The binder covers a strand-rich face of the target, together with the loops that border it. This face mixes exposed hydrophobic side chains with a few charged ones, and a proline-containing loop lies at one edge. The target is the Transcription elongation factor GreA/GreB C-terminal domain-containing protein from Flavobacteriaceae, and the chain shown may be only one domain of it. The binder is a nanobody, a single antibody domain that recognizes its partner mainly through three loops, CDR1, CDR2 and CDR3. The structures and the binding outcomes in this document were all computed; none was measured.

Target sequence: MKHNELIIEENEFELLKKIINSPQKKTDNVYKQSVRRLENELKSAKILKNEEMPADIVRINSSITVKIEPNLIRDFKIVFPEKSNITQNKLSILSPMALALYGYSVNDEISWQFPSGINKIKILKVQ

Starting binder sequence: QVQLQESGGGSVQAGGSLRLSCVASGSTISIYVMDWYRQAPGKQRELVAGIDPQGKASYGDFVKGRFTISRDNAKNTVYLQMDSLKPEDTAVYYCAAVDLAYLPAESYYWGHGTQVTVSS

Predicted structure:
């Protein structure tokens, strides 16, 4: 993680706390690992106002470009659950993918299990 | 849920072309990222190309402009046009439907595969 700590906007902090503390029926390992990561990071998070947030951090309403090794590029936007629309590449913050990337920054790399083996997802752009 | 069937494979000489088709049933492809993977004997499956629901395509580095992925949501079909084929392109080619929101390996739906053989 480019930053040594989670930097989070104050309203998003409250939302993520609700997500982490809510009972979930999902048994997906990615979802579980992402929730566990965020649970730990929220304990010592740096909470900022919206206007103070660094521009390169993945958050709700971010449009994100990632590179999946070896060189596939995928774009999507992280949105509130009610604005989800997969055909427009709008992913709910509740999705495993969105939670796994939340709080990372441009140039961060996340290891991921693909059918081709463990490969890296690199964050190329956050807007 | 979604079932995928590839076709269009076969044997071709180096420099030749093939067009692979992947027809889906049981669900519309409009909600999936559609990928092509390939696997040569003794090697791991490798990602060849992908196309998102918006129609944006991306390719593995080894493609070097030789392949073109496209989708036709009305026909529930994804294509891989392969030009300037090389013997190292010899492999079984698999179509996959991927739910972008999840991306664990178990959320991939796979076709049966079609053999592509390129002779020197």
């Amino acid at each position: 993680m480019k930053h040594n700590e989670l930097i989070i906007e104050e309203n998003e902090f409250e939302l993520l706390k609700k997500i982490i503390n809510s009972p979930q029926k999902k048994t997906d390992n990615v979802y579980k690992q992402s929730v566990r990561r965020l649970e730990n990071e929220l304990k010592s998070a740096k909470i900022l106002k919206n206007e103070e947030m660094p521009a390169d951090i993945v958050r709700i309403n971010s449009s994100i470009t990632v590179k999946i090794e070896p060189n596939l590029i995928r774009d999507f936007k992280i949105v509130f659950p009610e604005k989800s629309n997969i055909t427009q590449n709008k992913l709910s913050i509740l999705s495993p993918m969105a939670l796994a990337l939340y709080g990372y920054s441009v140039n961060d790399e996340i290891s991921w299990q693909f059918p081709s083996g463990i490969n890296k997802i690199k964050i190329l752009k956050v807007q | 849920q979604v079932q995928l069937q590839e076709s269009g494979g076969g044997s071709v000489q180096a420099g030749g072309s093939l067009r692979l088709s992947c027809v889906a049933s049981g669900s519309t492809i409009s909600i999936y990222v559609m990928d092509w993977y390939r696997q040569a004997p003794g090697k791991q499956r490798e990602l060849v190309a992908g196309i998102d629901p918006q129609g944006k395509a991306s390719y593995g580095d080894f493609v070097k402009g030789r392949f073109t992925i496209s989708r036709d949501n009305a026909k529930n079909t994804v294509y891989l046009q392969m030009d300037s084929l090389k013997p190292e392109d010899t492999a079984v080619y698999y179509c996959a439907a991927v739910d972008l929101a999840y991306l664990p390996a178990e959320s991939y739906y796979w076709g049966h595969g079609t053999q592509v053989t390129v002779s020197s």

Residues are numbered sequentially along each chain, not by an antibody scheme. In the starting model, binder D35 and K56 formed salt bridges with target R74 and D75. Binder S58 and L47 lay against the strand around L72. CDR2 residues P53 and Q54 met the target loop at T87 and Q88. CDR3 ran across P96, M97 and W112, while Y37, Y108 and W110 gathered around P115. Each candidate below was built from the reference, meaning the best design up to that point.

## Candidate 1: L100Q

Position 100 lies in CDR3, where the leucine rested against target L91. Consequence of L100Q: predicted binding was stronger than in the reference. The modelled glutamine kept the contact with L91 and added a hydrogen bond to target N89. A plausible reason is that a polar amide suits a spot where a hydrophobic residue and an asparagine lie side by side. Some CDR2 contacts, including that of K56 with D75, thinned slightly in the same model. L100Q was carried into the reference.

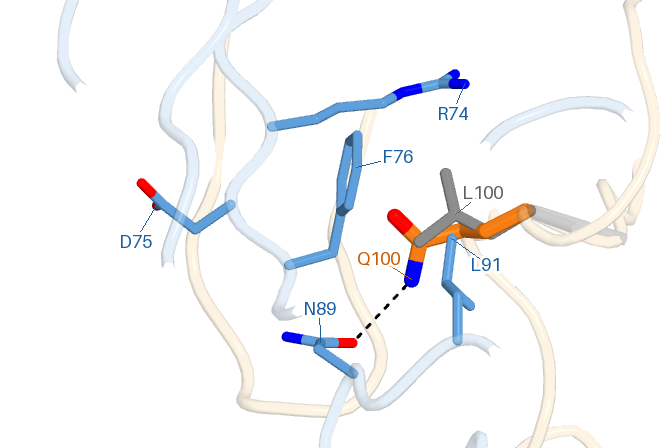
Close-up of L100Q, with the old side chain in gray, the new one in orange and target residues R74, D75, F76, N89 and L91 in blue. These views use one predicted model apiece and draw its polar contacts as dashes; the text goes by what most predictions agree on, which may be fewer bonds.

## Candidate 2: I31G

Position 31 is in CDR1, at the fringe of the interface near target I86 and T87. The I31G variant was predicted to keep the affinity of the reference. Isoleucine had made only marginal contact with those residues, and glycine did the same. Removing a side chain that did little probably cost little, even though isoleucine is hydrophobic and I86 was close by. The reference was unchanged.

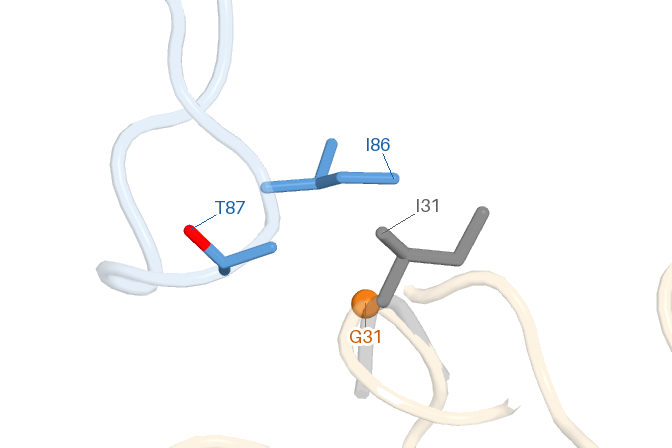
Close-up of I31G beside target residues I86 and T87.

## Candidate 3: Q54K

Q54 sits in CDR2, where its side chain hydrogen-bonded to the backbone of target T87. Annotation for Q54K: predicted to be affinity-neutral against the reference. The lysine gave up that hydrogen bond and lay against target Q88 and N89 instead. The new contacts may have made up for the lost one, since a long, polar side chain can settle among polar neighbors in more than one way. The substitution was not carried forward.

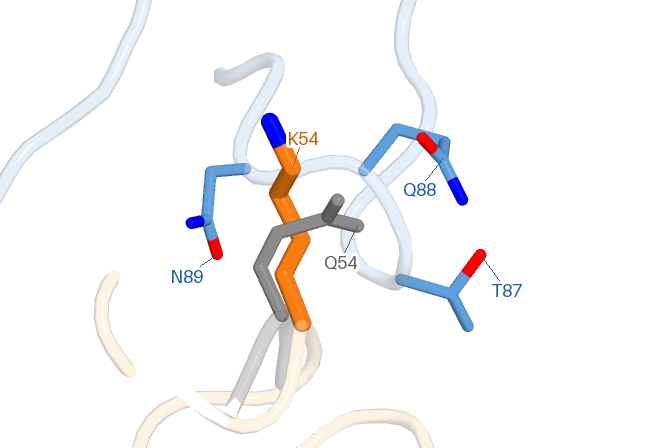
Close-up of Q54K with target residues T87, Q88 and N89.

## Candidate 4: K56L and Y102R

This candidate changed CDR2 and CDR3 together. In the variant with K56L and Y102R, recognition of the target was predicted to be far poorer than in the reference. K56 had paired its positive charge with target D75, and Y102 had set its aromatic ring against target P96. Leucine cannot form a salt bridge, and arginine has no aromatic ring, so both losses may have contributed. The model gave no reliable placement for the new side chains, and the pair does not show which change mattered more. The reference stood.

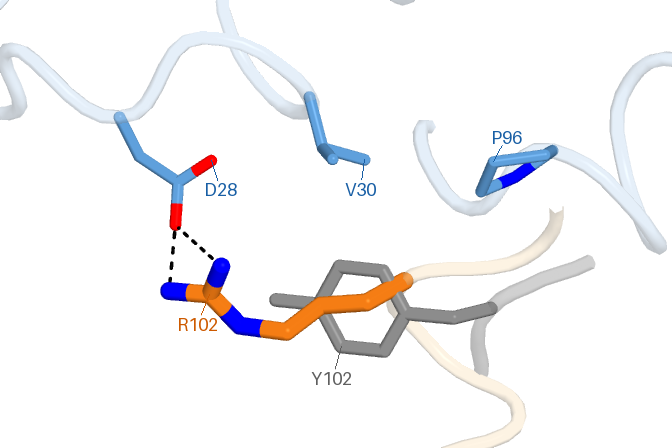
Close-up of Y102R with target residues D28, V30 and P96.

## Candidate 5: Y102P

Here the CDR3 tyrosine was replaced on its own. For Y102P, binding was predicted to deteriorate severely against the reference. The tyrosine had covered target P96, and no trustworthy pose emerged once proline took its place. Proline is smaller and lacks an aromatic ring, which probably left P96 without a suitable partner. Because nothing else was altered, the predicted loss belongs to this position. The reference kept Y102.

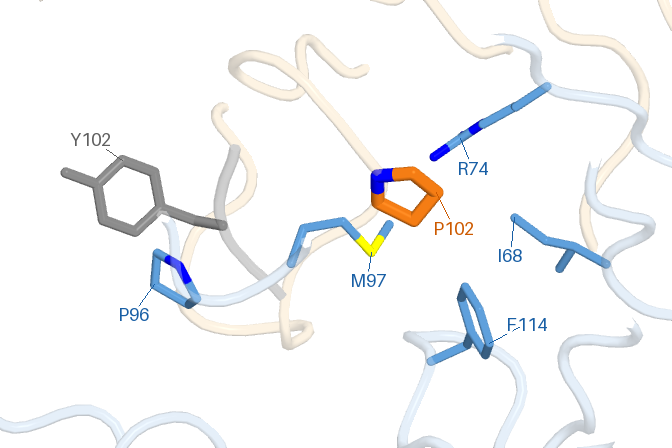
Close-up of Y102P, laid onto the earlier design's pose, with target residues I68, R74, P96, M97 and F114.

## Candidate 6: P53K

P53 is a CDR2 residue that sat against target T87. With P53K in place, the binder was predicted to underperform the reference. The lysine was not short of contacts: it reached target I86, including a hydrogen bond to that residue's backbone, and formed another hydrogen bond to N89. Elsewhere, however, Q100 lost its own hydrogen bond to N89, and CDR3 contacts with V30 and F114 disappeared. The likely reason is that the long, charged side chain gained local contacts at the expense of the neighboring ones. P53 was retained.

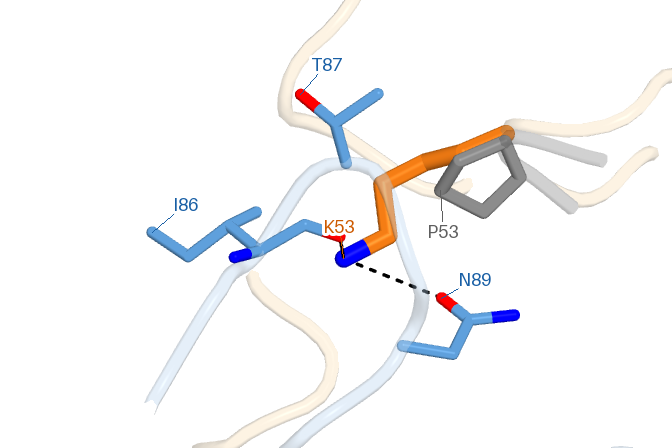
Close-up of P53K with target residues I86, T87 and N89.

## Candidate 7: D35L, Y59F and Y102L

These substitutions fell in CDR1, CDR2 and CDR3 respectively. Consequence of D35L, Y59F and Y102L together: predicted binding was far weaker than in the reference. D35 had formed a salt bridge with target R74, Y102 had covered P96, and Y59 had only grazed N71. Leucine at 35 removed the charge that answered R74, and leucine at 102 removed the aromatic ring, so either could plausibly have done harm. No dependable pose was obtained, and the effects cannot be separated. The reference did not change.

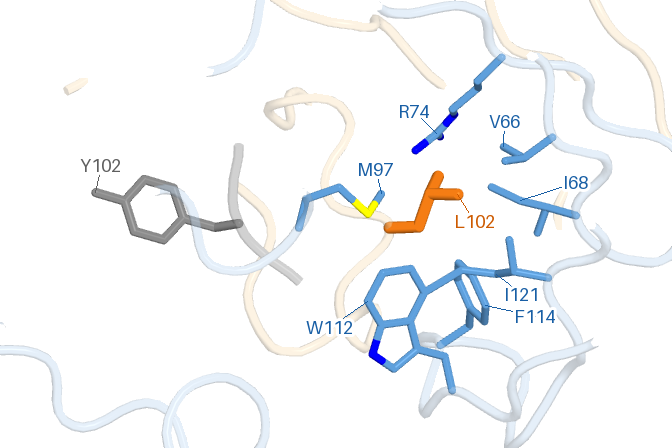
Close-up of Y102L, laid onto the earlier design's pose, with target residues V66, I68, R74, M97, W112, F114 and I121.

## Candidate 8: I31G, P104R and A105E

This candidate joined the CDR1 glycine to neighboring changes in CDR3. The variant with I31G, P104R and A105E was predicted to gain affinity over the reference. P104 had touched target W112 and F114; R104 kept W112 and reached V30. A105 had made only slight contact with Q113, whereas E105 hydrogen-bonded to Q113 and lay against P115. Since I31G alone had been neutral, the gain probably came from the longer, polar CDR3 side chains, though their shares cannot be divided. All three substitutions entered the reference.

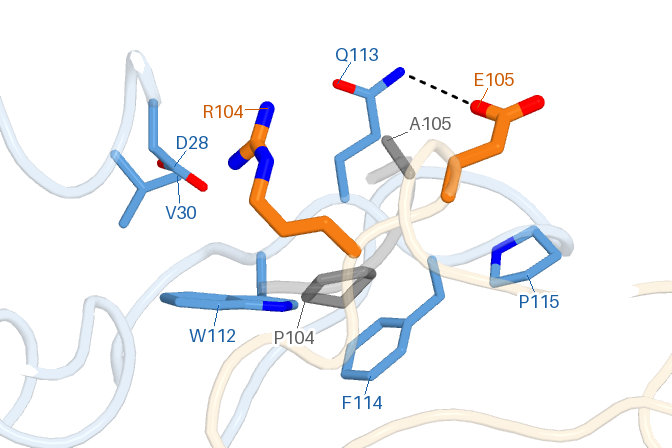
Close-up of P104R and A105E with target residues D28, V30, W112, Q113, F114 and P115.

## Candidate 9: G31I, Q100R and Y102R

G31I restored the original CDR1 isoleucine, while Q100R and Y102R placed two arginines in CDR3. Annotation for the combination: predicted to be strongly affinity-reducing against the reference. Q100 had touched target F76 and hydrogen-bonded to N89, and Y102 had covered P96. The new side chains had no reliable placement. Loss of the aromatic ring at 102 is a likely contributor, in keeping with Y102P, but the effect of Q100R was not isolated. None of the changes was kept.

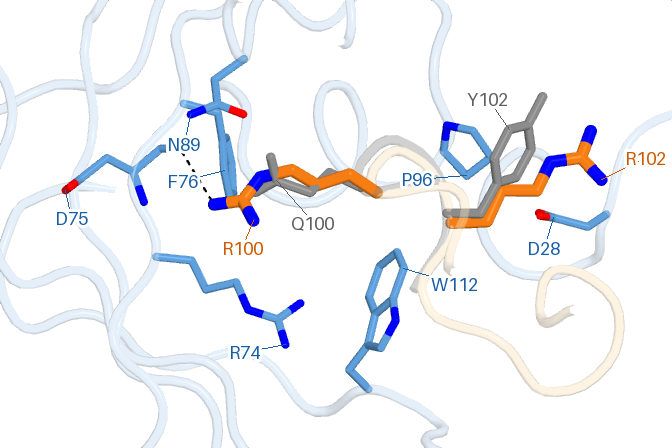
Close-up of Q100R and Y102R with target residues D28, R74, D75, F76, N89, P96 and W112.

## Candidate 10: S30R

S30 belongs to CDR1 and lies at the rim, close to target T87. In the S30R variant, recognition of the target was predicted to be about equal to that of the reference. Serine had brushed against T87, and arginine did no more than that. The larger, charged side chain apparently found no partner here, which would explain why it neither helped nor hurt. S30 stayed in the reference.

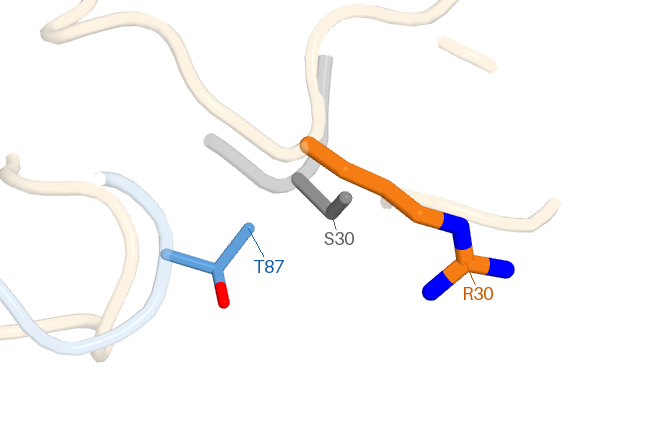
Close-up of S30R with target residue T87.

## Candidate 11: Q54H

This candidate returned to the CDR2 glutamine that hydrogen-bonded to the backbone of target T87. For Q54H, binding was predicted to be worse than in the reference. Yet the modelled histidine made the same kind of hydrogen bond to the same backbone. The listed contacts therefore do not explain the drop, and they give no firm chemical reason for it. Q54 was retained.

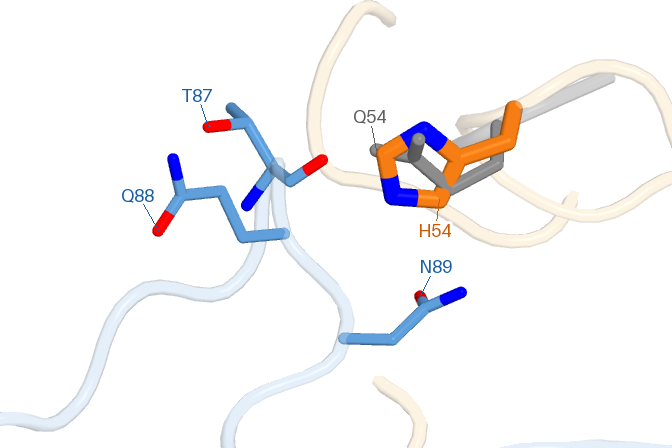
Close-up of Q54H with target residues T87, Q88 and N89.

## Candidate 12: D99L

D99 is in CDR3 and had come near target I86 without making much of it. With D99L in place, the binder was predicted to outperform the reference. Leucine rested against I86, and neighboring Q100 gained a hydrogen bond to the backbone of target D75. The inference is simple: a hydrophobic side chain suits an isoleucine better than a charged one does. D99L joined the reference.

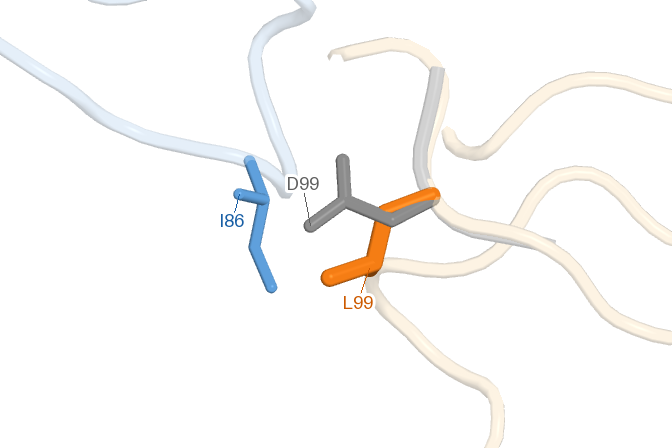
Close-up of D99L with target residue I86.

## Candidate 13: V33I and Y108G

V33I enlarged a CDR1 side chain, and Y108G removed one from CDR3. Consequence of the pair: predicted binding was stronger than in the reference. V33 had scarcely met target R74, while the slightly larger I33 lay against it. Y108 had touched P115, and G108 made no lasting contact. Framework residues L47, D61 and F62 gained contacts with target I68 and P70, although Q100 lost its hydrogen bonds to D75 and N89. The extra bulk at 33 may have helped, but neither change was tested alone. Both were carried forward.

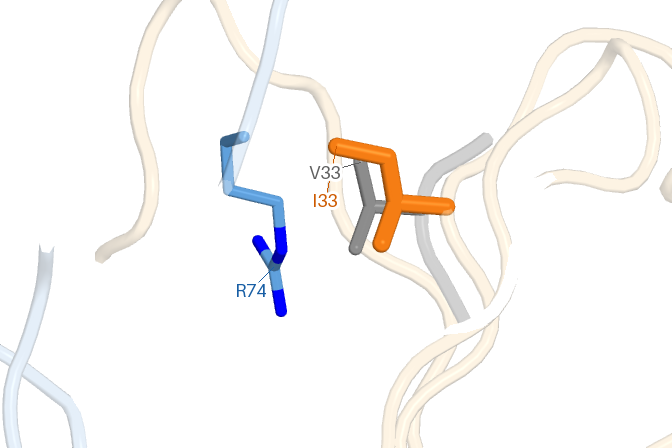
Close-up of V33I with target residue R74.

## Candidate 14: Y102K

The CDR3 tyrosine was again replaced alone, this time by lysine. The Y102K variant was predicted to lose a great deal of affinity relative to the reference. Y102 had covered target P96 with its side chain, while its backbone hydrogen-bonded to W112. With lysine, the model no longer offered a credible pose. As with proline, the missing aromatic ring is the likeliest cause, and lysine's length and charge evidently did not replace it. Y102 remained.

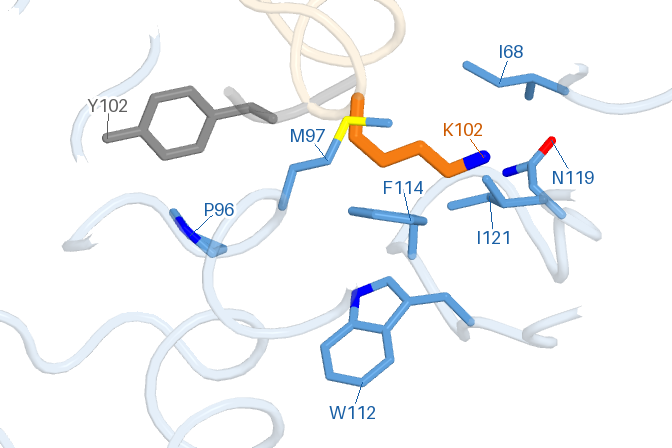
Close-up of Y102K with target residues I68, P96, M97, W112, F114, N119 and I121.

## Candidate 15: G50P

G50 lies at the start of CDR2, close to target L72 and R74 but with little direct contact. Annotation for G50P: predicted to be strongly affinity-reducing against the reference. No reliable pose was found for the proline variant. Since the glycine itself did so little at the surface, the harm may have come through the backbone: proline is rigid where glycine is flexible, and the loop may no longer have kept its shape. G50 was retained.

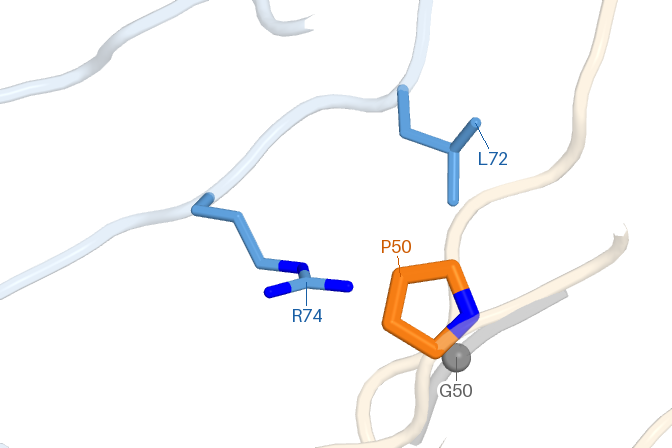
Close-up of G50P, laid onto the earlier design's pose, with target residues L72 and R74.

## Candidate 16: E105S

This substitution shortened the CDR3 glutamate that lay against target P115. In the E105S variant, recognition of the target was predicted to be far poorer than in the reference. The model gave no dependable placement for the serine. A likely reason is size, as serine is too short to cover the proline as glutamate had. E105 stayed in place.

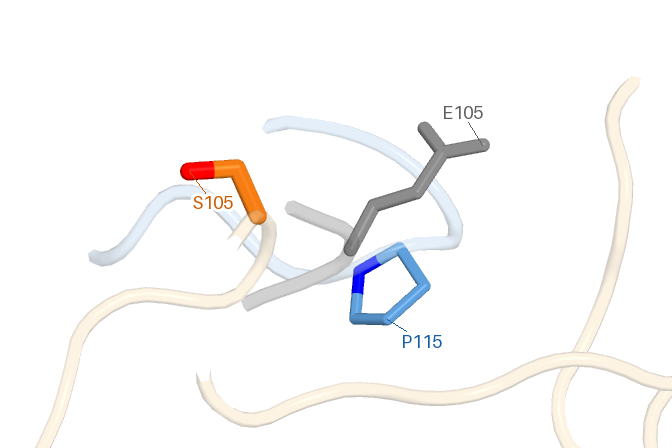
Close-up of E105S, laid onto the earlier design's pose, with target residue P115.

## Candidate 17: S30T and P53L

S30T made a small change at the CDR1 rim, and P53L put a larger hydrophobic residue in CDR2. For S30T with P53L, binding was predicted to be far worse than in the reference. L53 still touched target T87 and added N89, while T30 made no lasting contact. Meanwhile D52 lost its hydrogen bond to N89, and L47 and D61 lost theirs with I68 and P70. The bulkier leucine may have disturbed its neighbors, as lysine at 53 seemed to, but the pair was not separated. Neither substitution was kept.

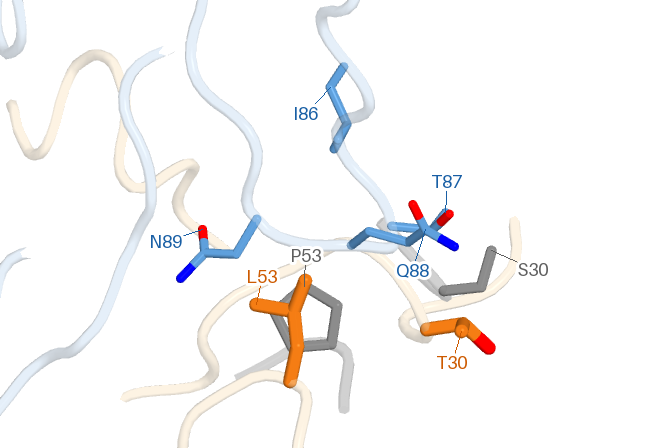
Close-up of P53L and S30T with target residues I86, T87, Q88 and N89.

## The design that was kept

The best design was the reference set by V33I and Y108G. It also carried I31G, D99L, L100Q, P104R and A105E, and it was predicted to bind far better than the starting binder.

Final binder sequence: QVQLQESGGGSVQAGGSLRLSCVASGSTISGYIMDWYRQAPGKQRELVAGIDPQGKASYGDFVKGRFTISRDNAKNTVYLQMDSLKPEDTAVYYCAAVLQAYLREESGYWGHGTQVTVSS

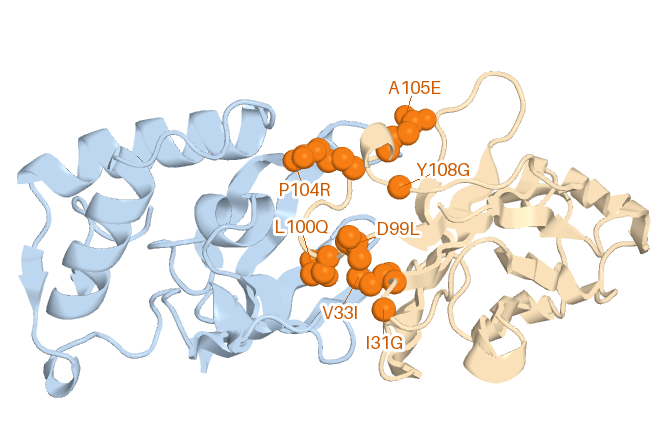
The whole final complex, with the target in pale blue, the binder in pale orange and the side chains that differ from the start shown as orange spheres.

## What this target wants from a binder

The predictions favor an aromatic side chain at binder position 102, set against target P96. Proline and lysine each failed there alone, and arginine and leucine failed in combinations. They also favor glutamate at 105, near P115, over serine.

Beside target I86, a hydrophobic residue at 99 is preferred to aspartate. At 100, glutamine is preferred to leucine, close to L91 and N89. Isoleucine at 33 and arginine at 104 look favorable, but each was tested only with other changes.

The charged target residues R74 and D75 appear to want opposite charges, supplied by D35 and K56. That lesson is tentative, because both were replaced only alongside Y102.

In CDR2, the predictions favor keeping G50 and the compact P53; lysine was worse at 53, and leucine did badly there together with S30T. Position 54 accepted lysine but not histidine, for reasons the contacts do not reveal. The CDR1 rim at 30 and 31 matters little, at least for arginine at 30 and glycine at 31.

What to avoid, on these predictions, is losing the ring at 102, stiffening the backbone at 50, or judging a substitution by its own new contacts while its neighbors lose theirs.